# Replacements in a nanobody directed at an AbiEi antitoxin domain protein

The target is an AbiEi antitoxin C-terminal domain-containing protein from Actinomycetes.

Target sequence: MLDLADLAAGQWGLFTTAQAKELGFSTQRIARLADRGTVERLRHGVYRVSGAPSVPDEQLRAAWLMIEPRATAGERLDADQPAVVSHRSAARLHGLGDVDADVMEFTTPHRKQSRIGDVRYRIADLNRDRWTLVDGLPATTVLATIENLAADQLDGGHLAGIVRDAVTTGRVDTDAVIAALRPHAHRYGAALGDGSGLLDRFLAEAGLPASTRALINHVAARAS

Starting nanobody, numbered sequentially along the chain: QVQLQESGGGLVQPGSSLRLSCAASGFHFDRFSMHWVRQAPGKGPEWVSSIDGENGKTNYATSVKGRFSISRDNPSKTLYLQMNSLRPEDSAVYYCARAPPSVPGPNLSALDYRGQGTQVTVSS

All structures and outcomes here are computed predictions, and none has been confirmed by experiment.

## His28Arg and Arg31Phe

The first design makes two replacements in the binder's CDR1, His28Arg and Arg31Phe. His28 hydrogen-bonds to target Asp78 and Asp80. Arg31 bonds to the target backbone at Leu77, Ala79 and Asp80 and rests against Leu77 and Trp131.

The pair is far inferior by the score, so the starting nanobody remains the parent sequence. No reliable binding mode emerges. Phenylalanine cannot supply arginine's side-chain hydrogen bonds, which is a plausible cause, although either replacement could be responsible.

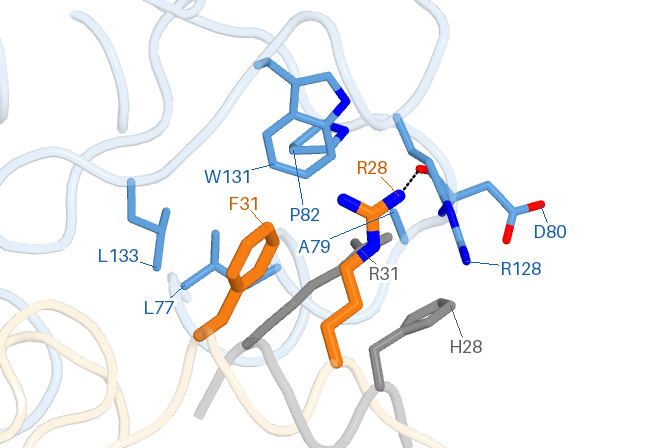
Arg31Phe and His28Arg, with old side chains in gray, new ones in orange, and target residues including Leu77, Asp80 and Trp131 in blue. The close-ups each come from a single predicted structure, whose polar contacts are dashed; the text goes by what most predictions agree on, which may be fewer bonds.

## Pro101Tyr

In CDR3, Pro101Tyr replaces a proline that lies against target Leu77 and Gly136.

Predicted affinity is higher, and this design becomes the parent sequence. The tyrosine settles against target Trp12 and Asp135. Elsewhere, binder Glu54 gains packing against target Thr132, while binder His28 loses its hydrogen bond to target Asp80. The gain probably comes from the larger ring reaching an aromatic surface that proline does not cover.

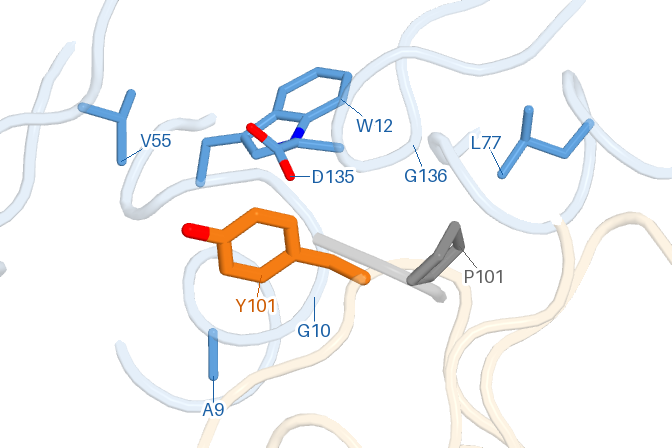
Pro101Tyr with target Trp12, Leu77, Asp135 and Gly136.

## Asn107Leu and Ser109Gly

Asn107Leu and Ser109Gly lie further along CDR3. Asn107 only grazes target Ala9, whereas Ser109 sits against target Asp6 and hydrogen-bonds to it.

The design outperforms the parent sequence in silico, and both replacements are carried forward. Leu107 just reaches target Pro53, and Gly109 brushes target Asp6 and Ala9. These sparse contacts do not explain the gain, and this design alone cannot divide the credit.

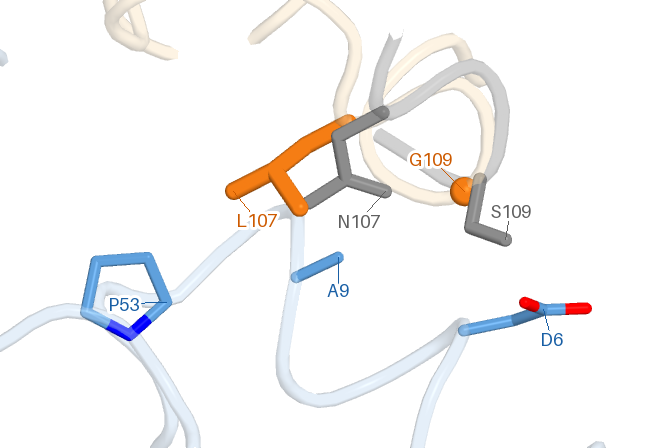
Asn107Leu and Ser109Gly with target Asp6, Ala9 and Pro53.

## Phe27Ile and Tyr101Asn

Here Phe27Ile in CDR1 accompanies Tyr101Asn in CDR3. Phe27 has marginal contact with target Asp78. Tyr101 lies against target Gly10, Trp12 and Asp135, and in this comparison also bonds to the Trp12 backbone.

The result is a poorer predicted binder and is set aside. Ile27 makes no consistent contact, and Asn101 only skims target Asp135 and Gly136. Contacts also shift around target Asp78, which gains a salt bridge to binder Arg98 but loses contact with binder Phe32 and a backbone hydrogen bond with binder His28. Removing the ring from target Trp12 is a likely cost, though not an isolated one.

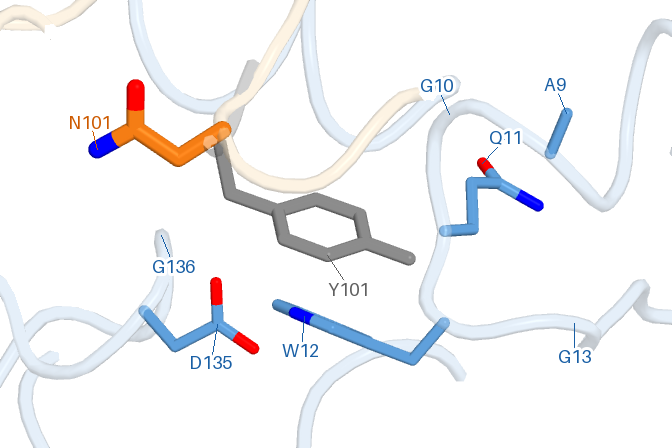
Tyr101Asn with target Gly10, Trp12, Asp135 and Gly136.

## Phe27His

Phe27His changes only the CDR1 phenylalanine at the edge of target Asp78.

Predicted affinity is essentially unchanged, and phenylalanine stays. Histidine touches Asp78 just as lightly. Binder Arg98 again gains its salt bridge and binder His28 again loses its backbone bond, which suggests that this exchange alone does not account for the previous loss.

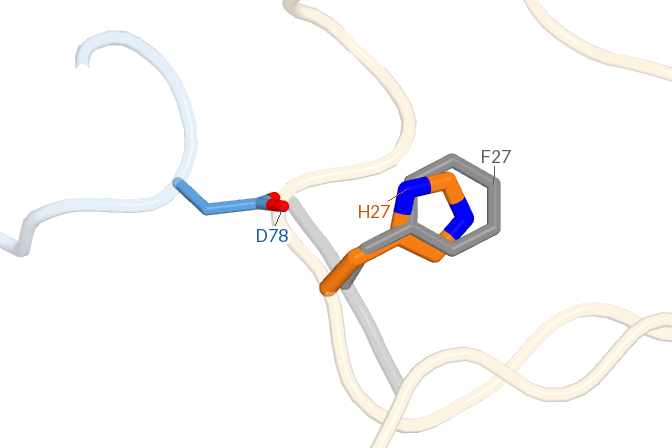
Phe27His beside target Asp78.

## Gly109Tyr

Gly109Tyr puts a large ring where the CDR3 glycine passes close to target Asp6 and Ala9.

The replacement is computed to be strongly unfavorable and is dropped. Tyrosine does pack against Asp6, but accommodating it beside this target helix may strain the loop.

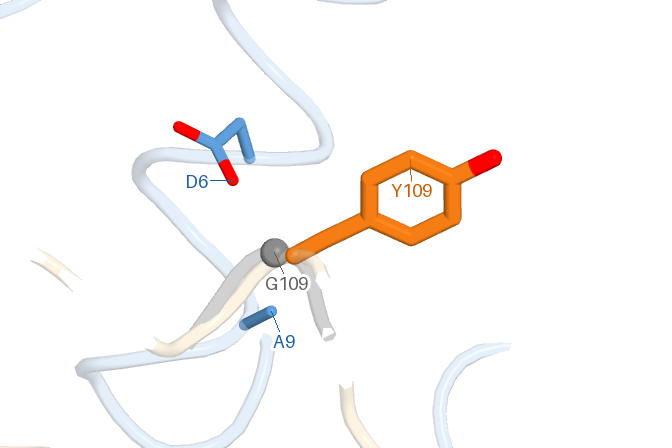
Gly109Tyr with target Asp6 and Ala9.

## His28Asn and Ala110His

This design combines His28Asn in CDR1 with Ala110His in CDR3. His28 leans on target Asp78 and makes a backbone hydrogen bond to it, while Ala110 rests on target Ala9.

It underperforms in silico, and neither replacement is kept. Asn28 makes additional hydrogen bonds to target Asp78 but loses the packing, and His110 still meets target Ala9. The new bonds may not repay the lost ring contact, or histidine may be too bulky at 110.

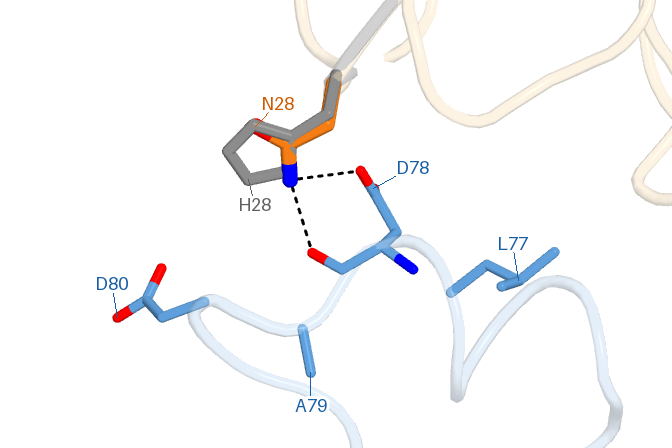
His28Asn with target Leu77, Asp78, Ala79 and Asp80.

## Val103Ala

Val103Ala trims a CDR3 side chain that scarcely reaches target Ala9.

This design is superior by the score and becomes the parent sequence. Ala103 has no persistent target contact, but binder Pro100 now packs against target Ala73, and binder Leu107 against target Ala9. The benefit looks indirect: removing the branched side chain may let neighboring parts of the loop sit closer.

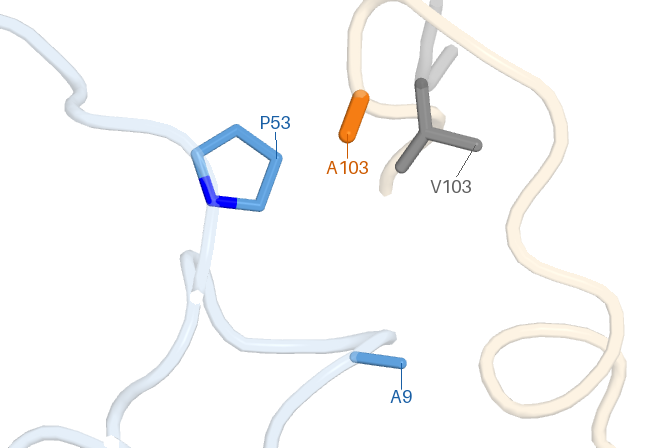
Val103Ala with target Ala9 and Pro53.

## Arg31Lys

Arg31Lys preserves a positive charge in CDR1. The arginine bonds to the backbone of target Leu77, Ala79 and Asp80 and lies on target Trp131, despite the like charge of target Arg128 nearby.

Predicted affinity is much lower, so arginine is retained. The lysine variant cannot be placed on the target with confidence. Charge alone appears insufficient, probably because arginine's flat guanidinium group can reach several backbone carbonyls in a geometry that lysine's amine cannot copy.

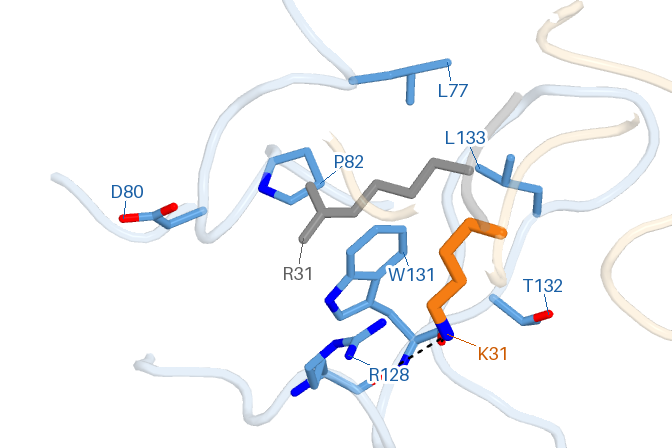
Arg31Lys with target Leu77, Asp80, Arg128 and Trp131.

## Glu54Ser

In CDR2, Glu54Ser shortens a residue that forms a salt bridge with target Arg128 and both touches and hydrogen-bonds to target Thr132.

The design is level with the parent sequence by the score and is not adopted. Serine makes only glancing contact with target Thr132 and Leu133. The glutamate's interactions seem to bring little net benefit, perhaps because they only just repay the cost of shedding water.

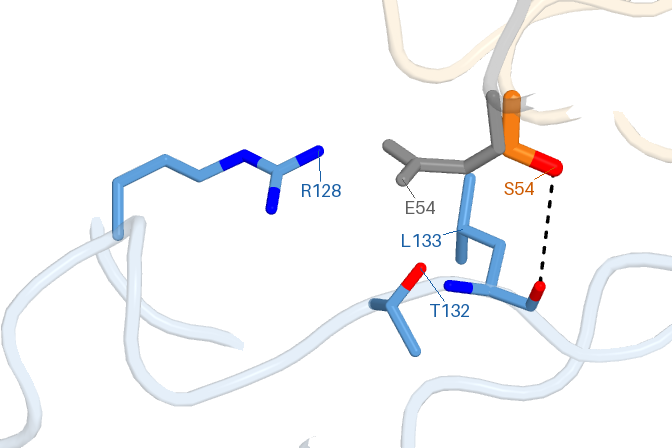
Glu54Ser with target Arg128, Thr132 and Leu133.

## Glu54Trp

Glu54Trp exchanges the same glutamate, the partner of target Arg128 and Thr132, for a large aromatic residue.

The replacement is computed to be about neutral, and glutamate remains. Tryptophan lies across target Leu133, Asp135 and Gly136. Taken with the serine result, this suggests a tolerant position where extra contact adds little.

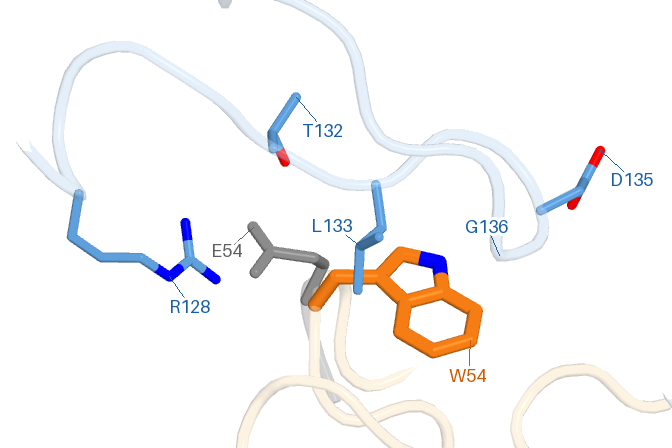
Glu54Trp with target Arg128, Leu133, Asp135 and Gly136.

## Phe32Leu and Tyr101His

Phe32Leu in CDR1 and Tyr101His in CDR3 alter two aromatic residues together. Phe32 covers target Gly74, Leu77 and Asp78, and Tyr101 meets target Trp12 and Asp135.

This is a far poorer predicted binder, and the parent sequence stands. There is no dependable pose from which to read new contacts. The smaller side chains may fill these surfaces less well, but their separate effects are unknown.

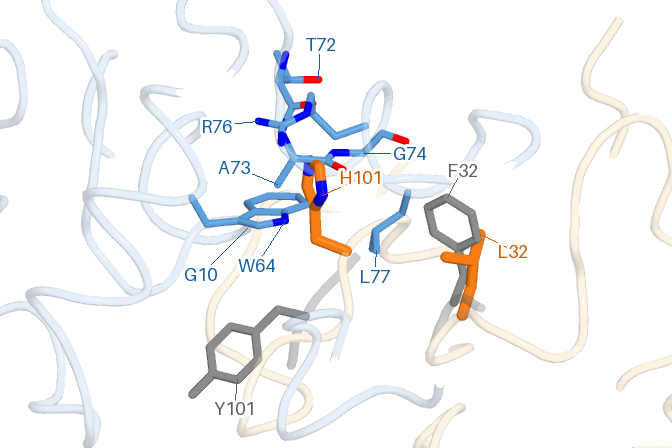
Phe32Leu and Tyr101His laid onto the parent sequence's pose, with target Gly10, Ala73, Gly74 and Leu77.

## Gly109Ser

Gly109Ser restores the starting residue in place of the CDR3 glycine that brushes target Asp6 and Ala9.

The reversion is inferior by the score, so glycine stays. Serine packs against Asp6, while binder Pro100 loses its contact with target Ala73. As with tyrosine, more local contact accompanies a poorer result, suggesting that even a small side chain here disturbs how the loop sits.

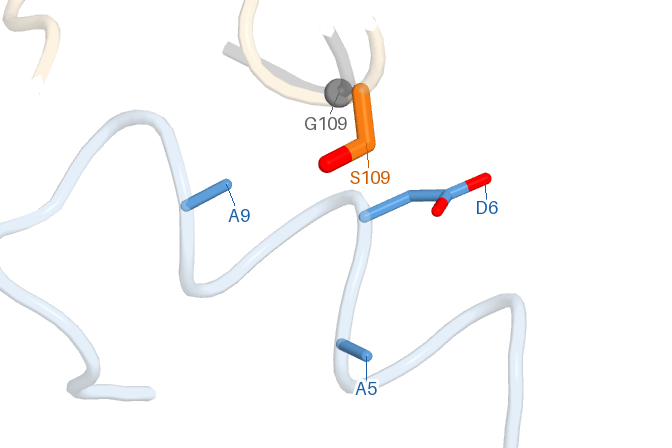
Gly109Ser with target Ala5, Asp6 and Ala9.

## Asp112Pro

Near the end of CDR3, Asp112Pro replaces a residue that only just meets target Gly74.

In silico the design underperforms by a wide margin, and it is discarded. Pro112 grazes target Asp6. Binder Pro100 trades target Gly74 for Leu77, binder Ala110 leaves target Ala9, and binder Asp52 approaches the like charge of target Asp135. Such scattered changes suggest that proline's restricted backbone reshapes the loop and shifts the binder.

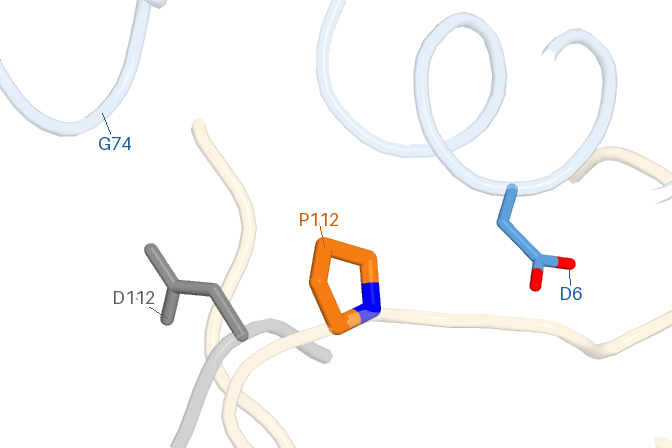
Asp112Pro with target Asp6 and Gly74.

## Glu54Tyr and Gly109Gln

Glu54Tyr in CDR2 is paired with Gly109Gln in CDR3. The glutamate engages target Arg128 and Thr132, and the glycine lightly touches target Asp6 and Ala9.

Together they are computed to be highly unfavorable, and neither is carried forward. Tyr54 rests on target Thr132, Gln109 gains no firm contact, and binder Pro100 again loses target Ala73. The earlier single replacements make glutamine the likelier cause, although this design does not isolate it.

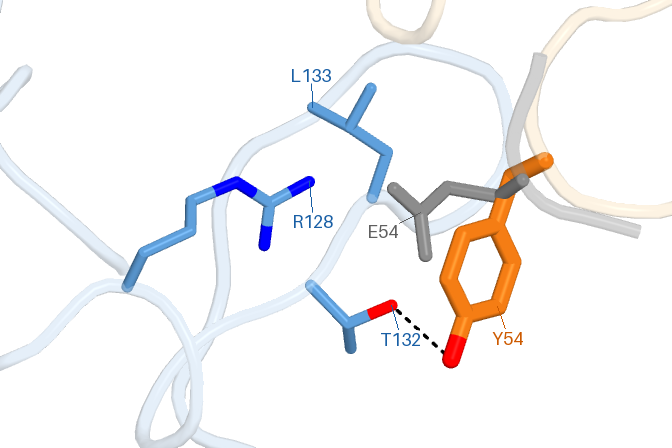
Glu54Tyr with target Arg128, Thr132 and Leu133.

## The resulting design and what the target favors

The best design carries Pro101Tyr, Val103Ala, Asn107Leu and Ser109Gly, all in CDR3. It is a far better predicted binder than the starting nanobody, and its interface is modelled with confidence.

Final sequence: QVQLQESGGGLVQPGSSLRLSCAASGFHFDRFSMHWVRQAPGKGPEWVSSIDGENGKTNYATSVKGRFSISRDNPSKTLYLQMNSLRPEDSAVYYCARAPYSAPGPLLGALDYRGQGTQVTVSS

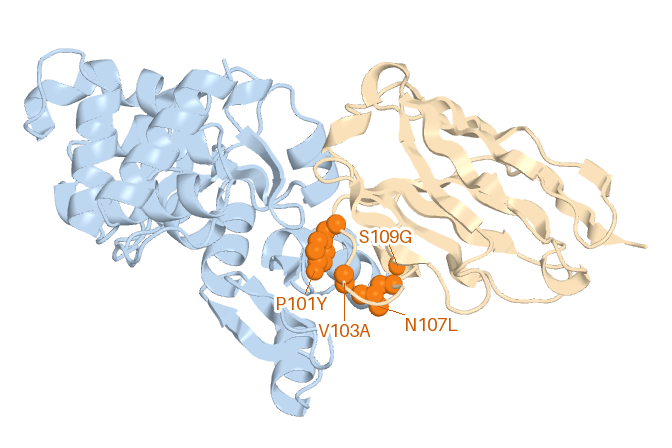
The whole final complex, with the target in pale blue, the binder in pale orange and the replaced side chains as orange spheres.

In the binder's CDR1, the predictions favor arginine at 31, bonding to the target backbone at Leu77, Ala79 and Asp80. Even lysine is a poor substitute. The binder rings His28 and Phe32 pack around target Asp78 and appear worth keeping, although each is changed only alongside another residue. Binder Asp30 pairs with target Arg128 but is untested. In CDR2, position 54 accepts glutamate, serine or tryptophan about equally.

In CDR3, the predictions favor tyrosine at 101 against target Trp12 and Asp135, a small residue at 103 and glycine at 109. In that setting, the binder's nonpolar Pro100, Leu107 and Ala110 lie against alanines and glycines of the target's helices. The predictions disfavor adding a side chain at 109 or placing proline at 112, even though neither position makes much direct contact in the best design.